The starting design is a 73-residue helical minibinder, modeled with its first and third helices against an ArpU family transcriptional regulator from Pediococcus.

Target sequence: MLQVNEKQTAQNTKALLKMYPRYKRIASRKFQDKLTTNALRQVRAIDESLKQLNELDAFILKNRFINGFKFNDVAKHVGLGTSRFSDYQKRALLEFAEVYTLDNLISLAGV

Starting binder sequence: MTEEEKNRRAFMIFASVLFSLLEAAEKGKGLAEVLEKLEKVMPQVEKSDFSESRKDKLRFLGKRVLERLEENQ

In silico complex, binder last:
Amino acid sequence: MLQVNEKQTAQNTKALLKMYPRYKRIASRKFQDKLTTNALRQVRAIDESLKQLNELDAFILKNRFINGFKFNDVAKHVGLGTSRFSDYQKRALLEFAEVYTLDNLISLAGV
Amino acid sequence: MTEEEKNRRAFMIFASVLFSLLEAAEKGKGLAEVLEKLEKVMPQVEKSDFSESRKDKLRFLGKRVLERLEENQ
Repeated sequence: MLQVNEKQTAQNTKALLKMYPRYKRIASRKFQDKLTTNALRQVRAIDESLKQLNELDAFILKNRFINGFKFNDVAKHVGLGTSRFSDYQKRALLEFAEVYTLDNLISLAGV
Repeated sequence: MTEEEKNRRAFMIFASVLFSLLEAAEKGKGLAEVLEKLEKVMPQVEKSDFSESRKDKLRFLGKRVLERLEENQ
């Protein structure tokens, strides 16, 4: 029986979102090739996926993984303790993996 | 695990399966097998209790698989 590996799925999402600033820079280059086309596709897919999330989830993901603000700073800003913020962040990462359809972020685990 | 959590996990499994078929179709490997599996999966999506939003996402992935199969015939 296949199951979702939530820890790995969340890590895949983090890795993708951390690449967003690099994709933005590549997509903004004047010379167009396969790299700029792929980078633009990634930027658009990430932007559209963030739009599908509720406001808090999108805020957490943008600030933690795209803008690179520290865990504790974002947790304090939204008024949550460490444990509760960690749960909300995991939820946001998994919600993103659900709506993002350009590439596969979902990891499965065997029984 | 709540019913919503079960539904979401099932959705993610279906999505992962369709992504695997898309990868195989893009590589041009086993195209008849890819089509056969797609034809088994999509009716299950339609019979499911997934929301229309989730079904639309799975339909989108299925369409991408078909398009790649046609391109790599």

On binder helix 1, Arg8 and Phe11 rest against the target helix bearing Leu94 and Glu98. Binder Arg9, Met12, Ser16 and Phe19 meet target loops, at Val4 and between Thr101 and Leu108. Binder helix 3 adds polar contacts through Arg54, Lys57 and Arg64.

The structures are models, so every binding effect here is computed rather than measured. Each variant edits the reference, the best binder so far, and is compared with it.

## Variant 1: position 54

What does Arg54→Ala do on helix 3?

Prediction: Computed binding goes down. Arg54 forms a salt bridge with target Glu98, which a short, neutral alanine cannot supply. That loss is the likely cause, though the variant has no reliable placement on the target to confirm it.

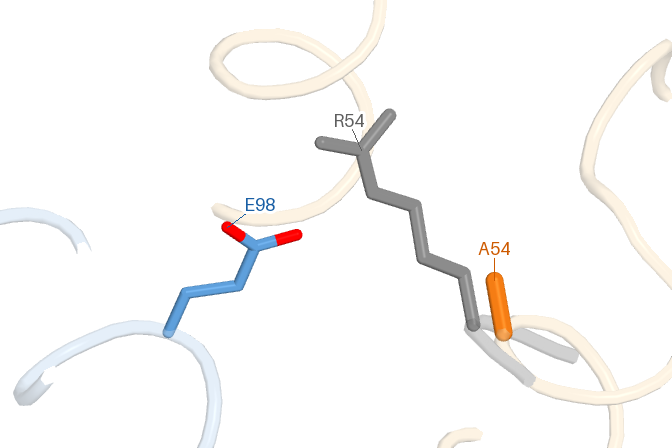
Arg54→Ala near target Glu98, with the old side chain in gray, the new one in orange and the target residue in blue. The close-ups each come from a single predicted structure, whose polar contacts are dashed; the text follows the consensus of the predictions, so the two can differ.

## Variant 2: position 19

How does the binder respond to Phe19→Glu on helix 1?

Prediction: It is predicted to bind far worse. The phenylalanine ring lies against target Thr101, Asp103 and Asn104. Glutamate gives up that broad surface and may repel Asp103, but the variant's position is too uncertain to read new contacts.

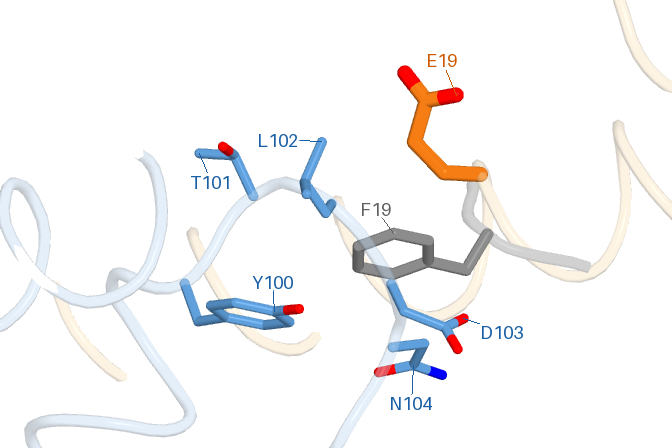
Phe19→Glu beside the target loop from Tyr100 to Asn104.

## Variant 3: position 64

What follows from Arg64→His on helix 3?

Prediction: Computed binding drops sharply. Arg64 hydrogen-bonds to the backbone of target Thr101 and Leu102, while the variant finds no dependable arrangement. This alone cannot tell us whether the arginine is missed or the histidine ring fits poorly.

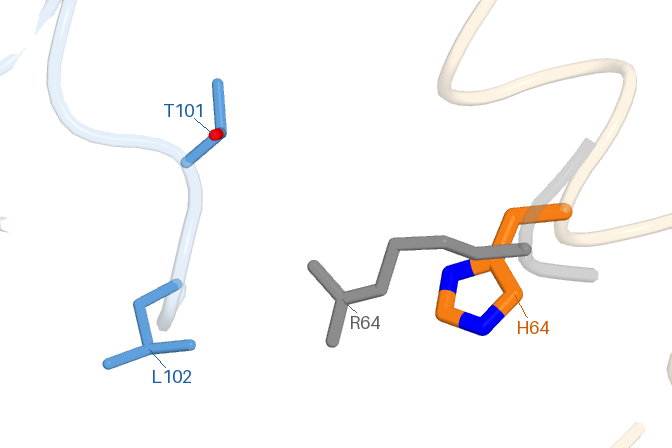
Arg64→His with target Thr101 and Leu102.

## Variant 4: position 57

Does reversing a charge with Lys57→Asp matter?

Prediction: The variant comes out behind in the prediction. Lys57 hydrogen-bonds to target Gln52 and leans on Val99 and Thr101. Aspartate is probably too short to do the same, and it brings negative charge near target Glu98, although its actual placement is unclear.

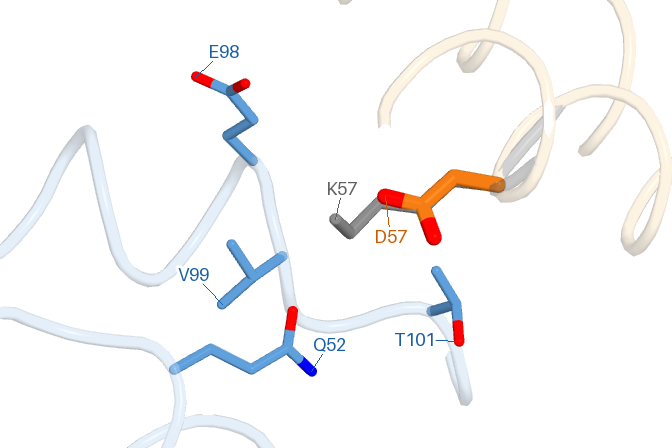
Lys57→Asp laid onto the reference pose, with target Gln52, Glu98, Val99 and Thr101.

## Variant 5: position 9

Where does Arg9→His on helix 1 take the design?

Prediction: Computed binding goes up, and this variant becomes the reference. Histidine keeps arginine's contact with target Val4 and also meets Glu6, forming a hydrogen bond to it. Elsewhere, binder Met12 gains contact with target Glu98. The compact polar ring seems to suit a spot where nonpolar and acidic target residues lie close together.

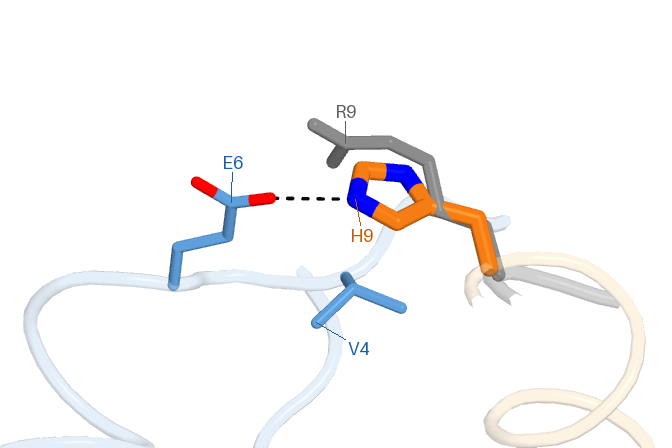
Arg9→His with target Val4 and Glu6.

## Variant 6: position 16

What is the effect of Ser16→Val, farther along helix 1?

Prediction: The variant is predicted to bind far better and becomes the reference, carrying His9 with it. Serine touches target Leu108, whereas valine lies against both Ile106 and Leu108. Replacing a hydroxyl with branched hydrocarbon plausibly covers this greasy patch more fully and avoids burying a polar group.

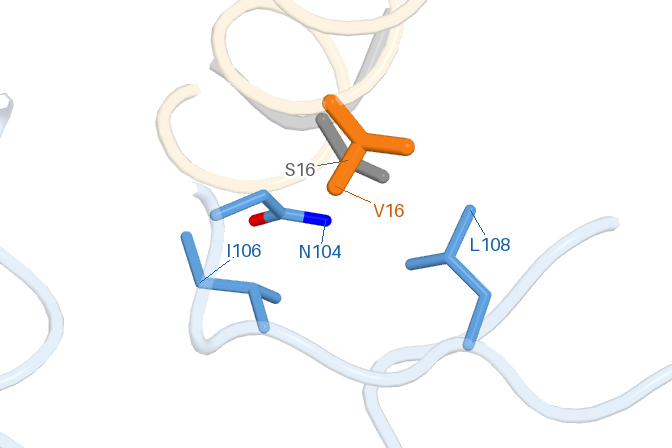
Ser16→Val with target Asn104, Ile106 and Leu108.

## Variant 7: position 15

How does the neighboring edit Ala15→His fare?

Prediction: It falls far behind in the prediction. Alanine only grazes target Ile106, while histidine presses against it and hydrogen-bonds to Asn104. Binder Arg8 also gains salt bridges to target Glu95 and Glu98, and binder Ile13 reaches Leu108. However, binder His9 loses its Val4 contact and its hydrogen bond to Glu6, and Met12 leaves Glu98. The larger side chain may shift helix 1 at a cost that outweighs the gains.

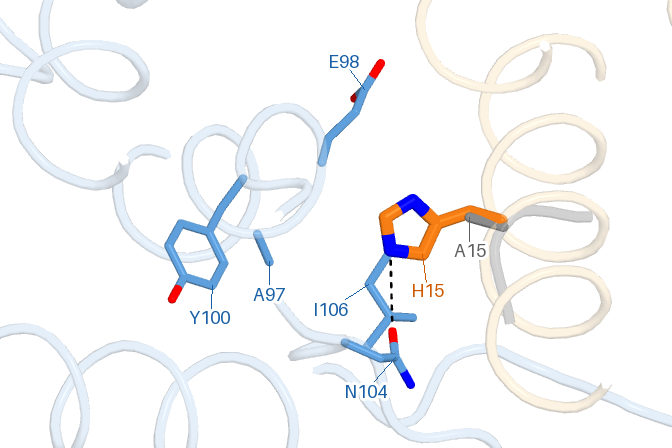
Ala15→His with target Ala97, Glu98, Tyr100, Asn104 and Ile106.

## Variant 8: positions 8, 19, 54 and 57

What happens with Arg8→Tyr + Phe19→Tyr + Arg54→Ile + Lys57→Glu?

Prediction: Computed binding falls steeply. In the reference, binder Arg8 pairs with target Glu6, Arg54 with Glu98, and Lys57 meets Gln52 and Val99, while Phe19 covers the loop around target Asp103. The variant cannot be placed with confidence. Removing so much positive charge opposite an acidic surface is a plausible cause, but no single edit can be blamed.

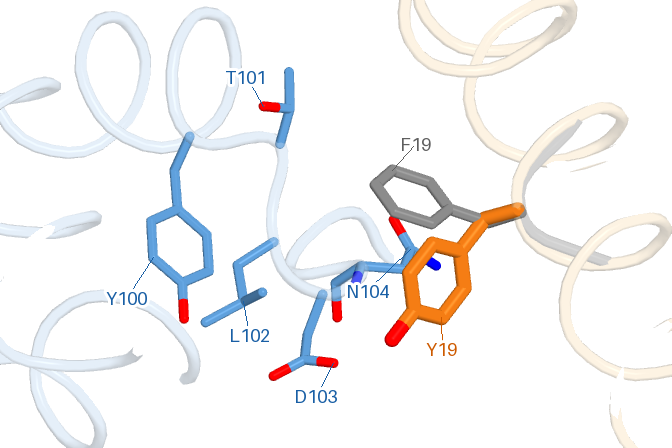
Phe19→Tyr laid onto the reference pose, beside target Tyr100 through Asn104.

## Variant 9: positions 3, 5, 19 and 20

What comes of Glu3→Pro + Glu5→Arg + Phe19→Trp + Ser20→Ala, all on helix 1?

Prediction: The variant comes out ahead in the prediction, and all four edits enter the reference. Arg5 forms a salt bridge with target Glu6, where binder Glu5 has no lasting contact. Trp19 keeps the old ring's contacts with target Thr101, Asp103 and Asn104 and adds Leu102. Positions 3 and 20 have no consistent target partner before or after.

Binder Arg8 and Met12 also gain contact with target Leu94, while Met12 leaves Glu98 and Arg64 loses its bond to the Leu102 backbone. The new charge pair and wider ring are reasonable explanations, but neither is tested alone.

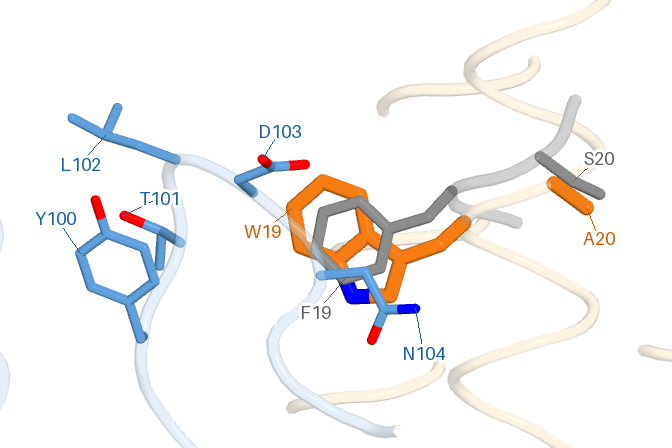
Phe19→Trp + Ser20→Ala beside target Tyr100 through Asn104.

## Variant 10: position 12

What does Met12→Asn do in the middle of helix 1?

Prediction: The variant is predicted to bind much worse. Methionine spans target Val4, Leu94 and Ile106; asparagine no longer reaches Leu94. Binder His9 also lets go of target Glu6, and Lys57 trades its Val99 contact for hydrogen bonds to the target backbone at Glu98 and Tyr100. A short polar amide appears ill suited to this hydrophobic cluster.

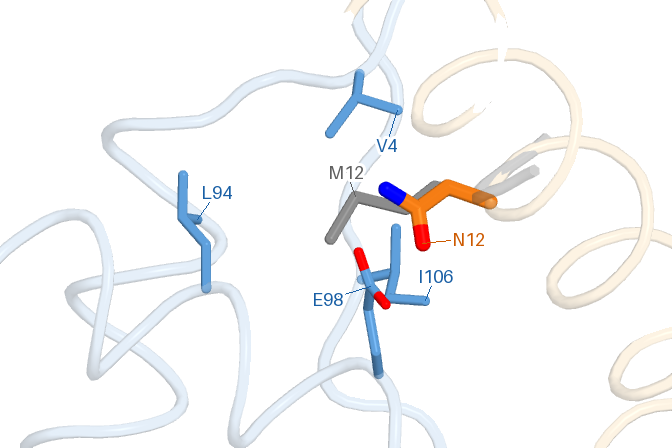
Met12→Asn with target Val4, Leu94, Glu98 and Ile106.

## Variant 11: positions 8, 13, 15 and 64

How does Arg8→Met + Ile13→Met + Ala15→Arg + Arg64→Leu compare?

Prediction: Computed binding goes down by a wide margin. Met8 keeps contact with target Leu94 but lacks the salt bridges that Arg8 now makes to Glu95 and Glu98. Leu64 cannot keep the hydrogen bond to the target's Thr101 backbone. Binder position 13 moves from target Leu2 to Val4 and Leu108, Arg15 bonds to the backbone of Ala97 and Tyr100, and Met12 regains Glu98. Lost charge pairing or bulk at position 15 could be responsible, but the effects are entangled.

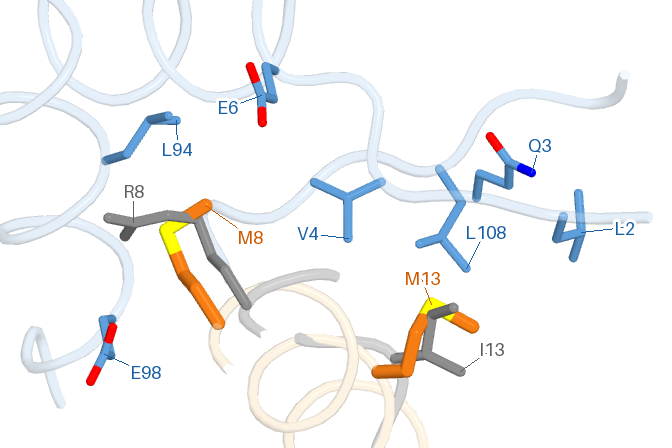
Arg8→Met + Ile13→Met with target residues including Leu2, Val4, Leu94, Glu98 and Leu108.

## Variant 12: position 44

What follows from Gln44→Ala on helix 2?

Prediction: Computed binding stays about level, and the edit is not kept. Neither side chain holds a persistent contact with the target, which probably explains the indifference.

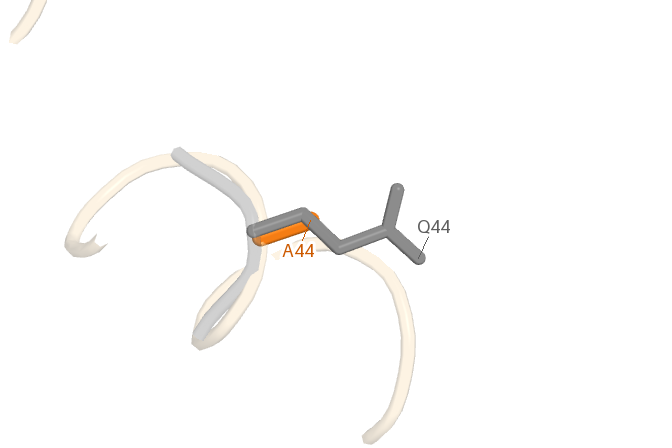
Gln44→Ala, with no target residue near enough to draw.

## Variant 13: position 15

How does Ala15→His fare in the current reference, which includes Arg5 and Trp19?

Prediction: It is again predicted to bind far worse. Histidine turns alanine's faint touch on target Ile106 into fuller contact and hydrogen-bonds to Asn104, but binder Arg8 loses target Leu94 and His9 loses Glu6. Both tests of this edit break the His9 hydrogen bond to Glu6, suggesting that bulk here disturbs the seating of the helix.

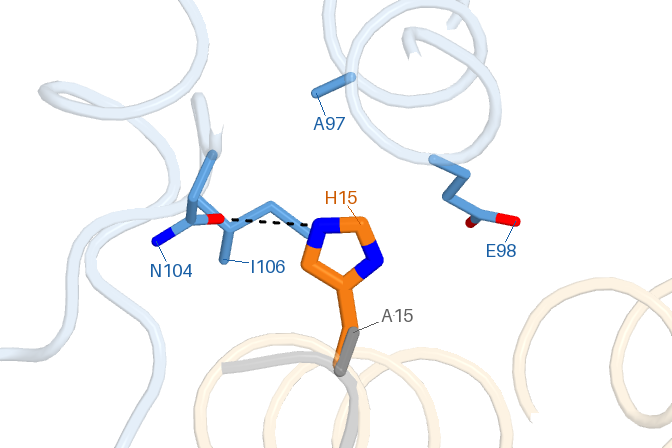
Ala15→His with target Ala97, Glu98, Asn104 and Ile106.

## Variant 14: position 64

What is the effect of Arg64→Asn?

Prediction: Computed binding is essentially unchanged, so the reference keeps Arg64. Asparagine loses the hydrogen bond to the target's Thr101 backbone and finds no stable replacement, so that bond seems dispensable here. The earlier histidine penalty may reflect the ring itself, or the starting design, where Arg64 also bonds to target Leu102.

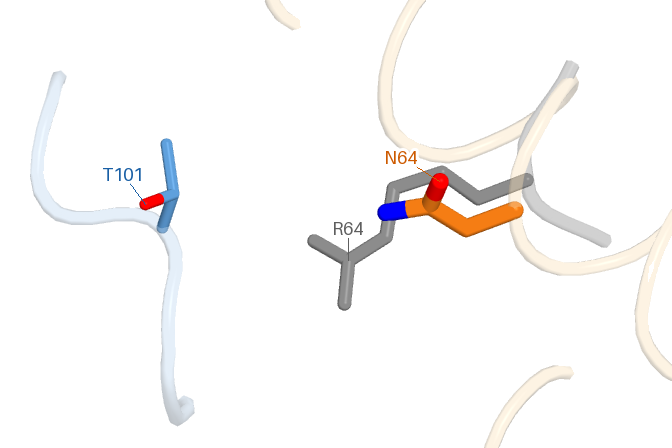
Arg64→Asn with target Thr101.

## Variant 15: position 8

Where does Arg8→Val leave the design?

Prediction: It lands far behind in the prediction. Arginine lays its long stem against target Leu94 and forms salt bridges with Glu95 and Glu98, while valine merely brushes Glu98. Both reach and positive charge probably matter against this acidic helix.

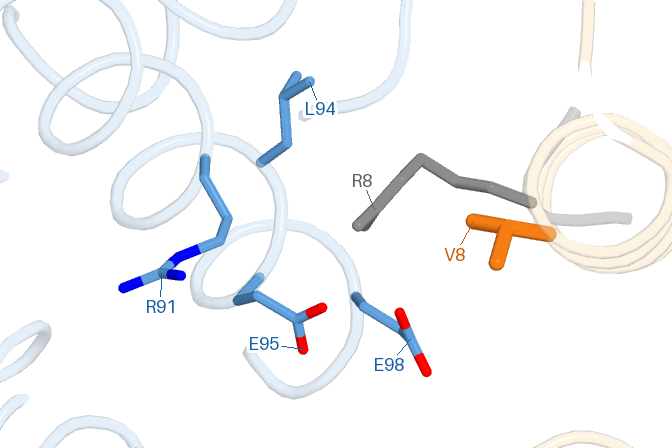
Arg8→Val with target Arg91, Leu94, Glu95 and Glu98.

## Variant 16: positions 11, 54, 57 and 64

What happens with Phe11→Asp + Arg54→Leu + Lys57→Arg + Arg64→Lys?

Prediction: Computed binding drops heavily. In the reference, binder Phe11 and Arg54 both engage target Glu98, Lys57 rests on Val99, and Arg64 bonds to the Thr101 backbone. No trustworthy pose emerges for the variant. Adding an acid near Glu98 while removing a positive partner may be the trouble, though these edits cannot be separated.

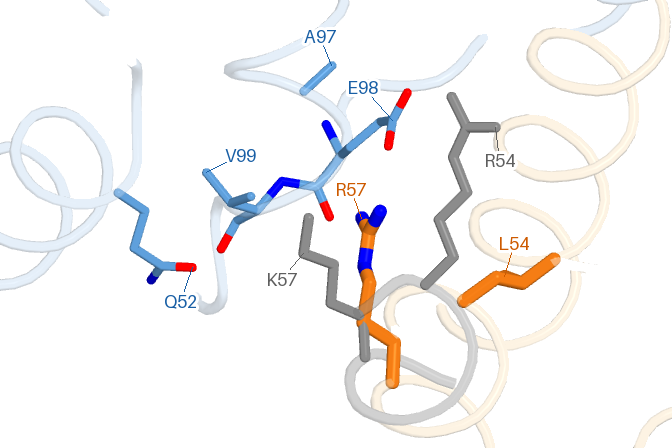
Arg54→Leu + Lys57→Arg laid onto the reference pose, with target Gln52, Ala97, Glu98 and Val99.

## Variant 17: position 54

How does the binder respond to Arg54→Gly?

Prediction: It is predicted to bind far worse. The salt bridge to target Glu98 disappears and glycine offers no lasting contact, although binder Met12 now touches Glu98. Together with the alanine variant, this points to the value of the charge pair. Glycine may also loosen helix 3.

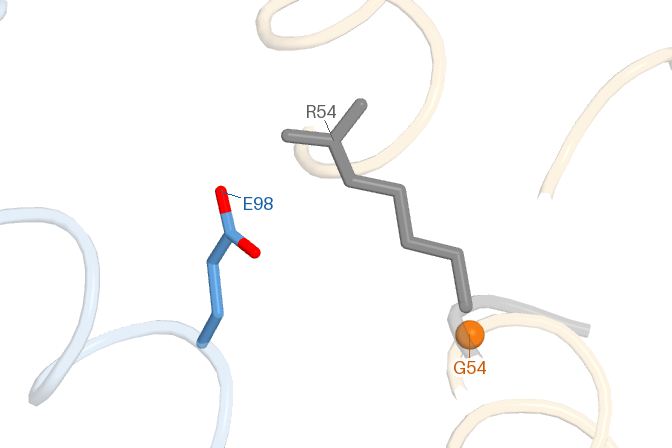
Arg54→Gly with target Glu98.

## Variant 18: positions 9, 12, 16 and 54

What comes of His9→Arg + Met12→Gln + Val16→Leu + Arg54→Asp?

Prediction: Computed binding goes far down. In the reference, binder His9 holds target Val4 and Glu6, Met12 and Val16 cover the nonpolar patch around Ile106, and Arg54 pairs with Glu98. The variant's placement is unresolved, so its contacts cannot explain the result. Earlier single edits cast suspicion on positions 9, 12 and 54, while Leu16 is never tested alone.

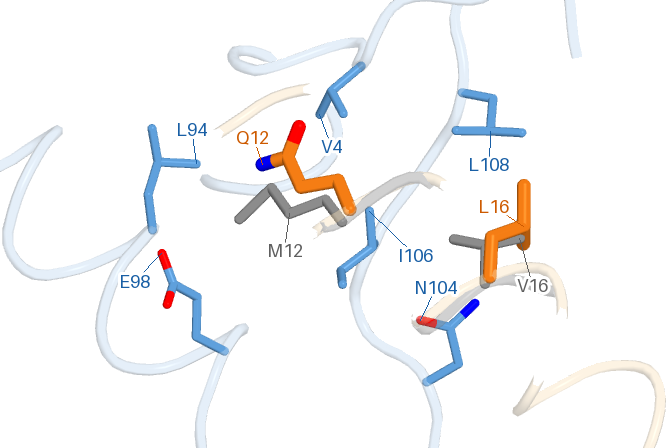
Met12→Gln + Val16→Leu laid onto the reference pose, with target Val4, Leu94, Glu98, Asn104, Ile106 and Leu108.

## What this target wants

The best design is variant 9, carrying Glu3→Pro + Glu5→Arg + Arg9→His + Ser16→Val + Phe19→Trp + Ser20→Ala. It is predicted to bind far better than the start, with a confidently modeled interface.

Final binder sequence: MTPERKNRHAFMIFAVVLWALLEAAEKGKGLAEVLEKLEKVMPQVEKSDFSESRKDKLRFLGKRVLERLEENQ

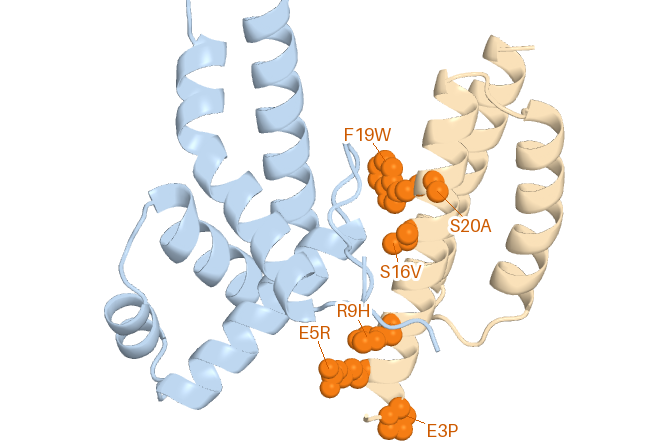
The final complex, with the target in pale blue, the binder in pale orange and side chains that differ from the start as orange spheres.

The predictions favor a nonpolar center on binder helix 1: methionine at 12 against target Val4, Leu94 and Ile106, and valine at 16 against Ile106 and Leu108. They also favor an aromatic ring at 19 over the target's Thr101 to Asn104 loop, and histidine at 9 beside Val4 and Glu6.

Around this center, they favor long, positive side chains: binder Arg8 facing target Glu95 and Glu98, Arg54 facing Glu98, and Lys57 along Val99. Binder Arg5 and Phe11 also touch the target, but their separate worth is untested, as is the advantage of tryptophan over phenylalanine at 19.

The predictions argue against acids at binder positions 19 and 57, a short polar residue at 12, and shortening the arginines at 8 and 54. Position 64 tolerates asparagine in the final design, though histidine fares badly in the starting one. Position 15 is best left small, since histidine there gains local contacts yet sharply lowers computed binding.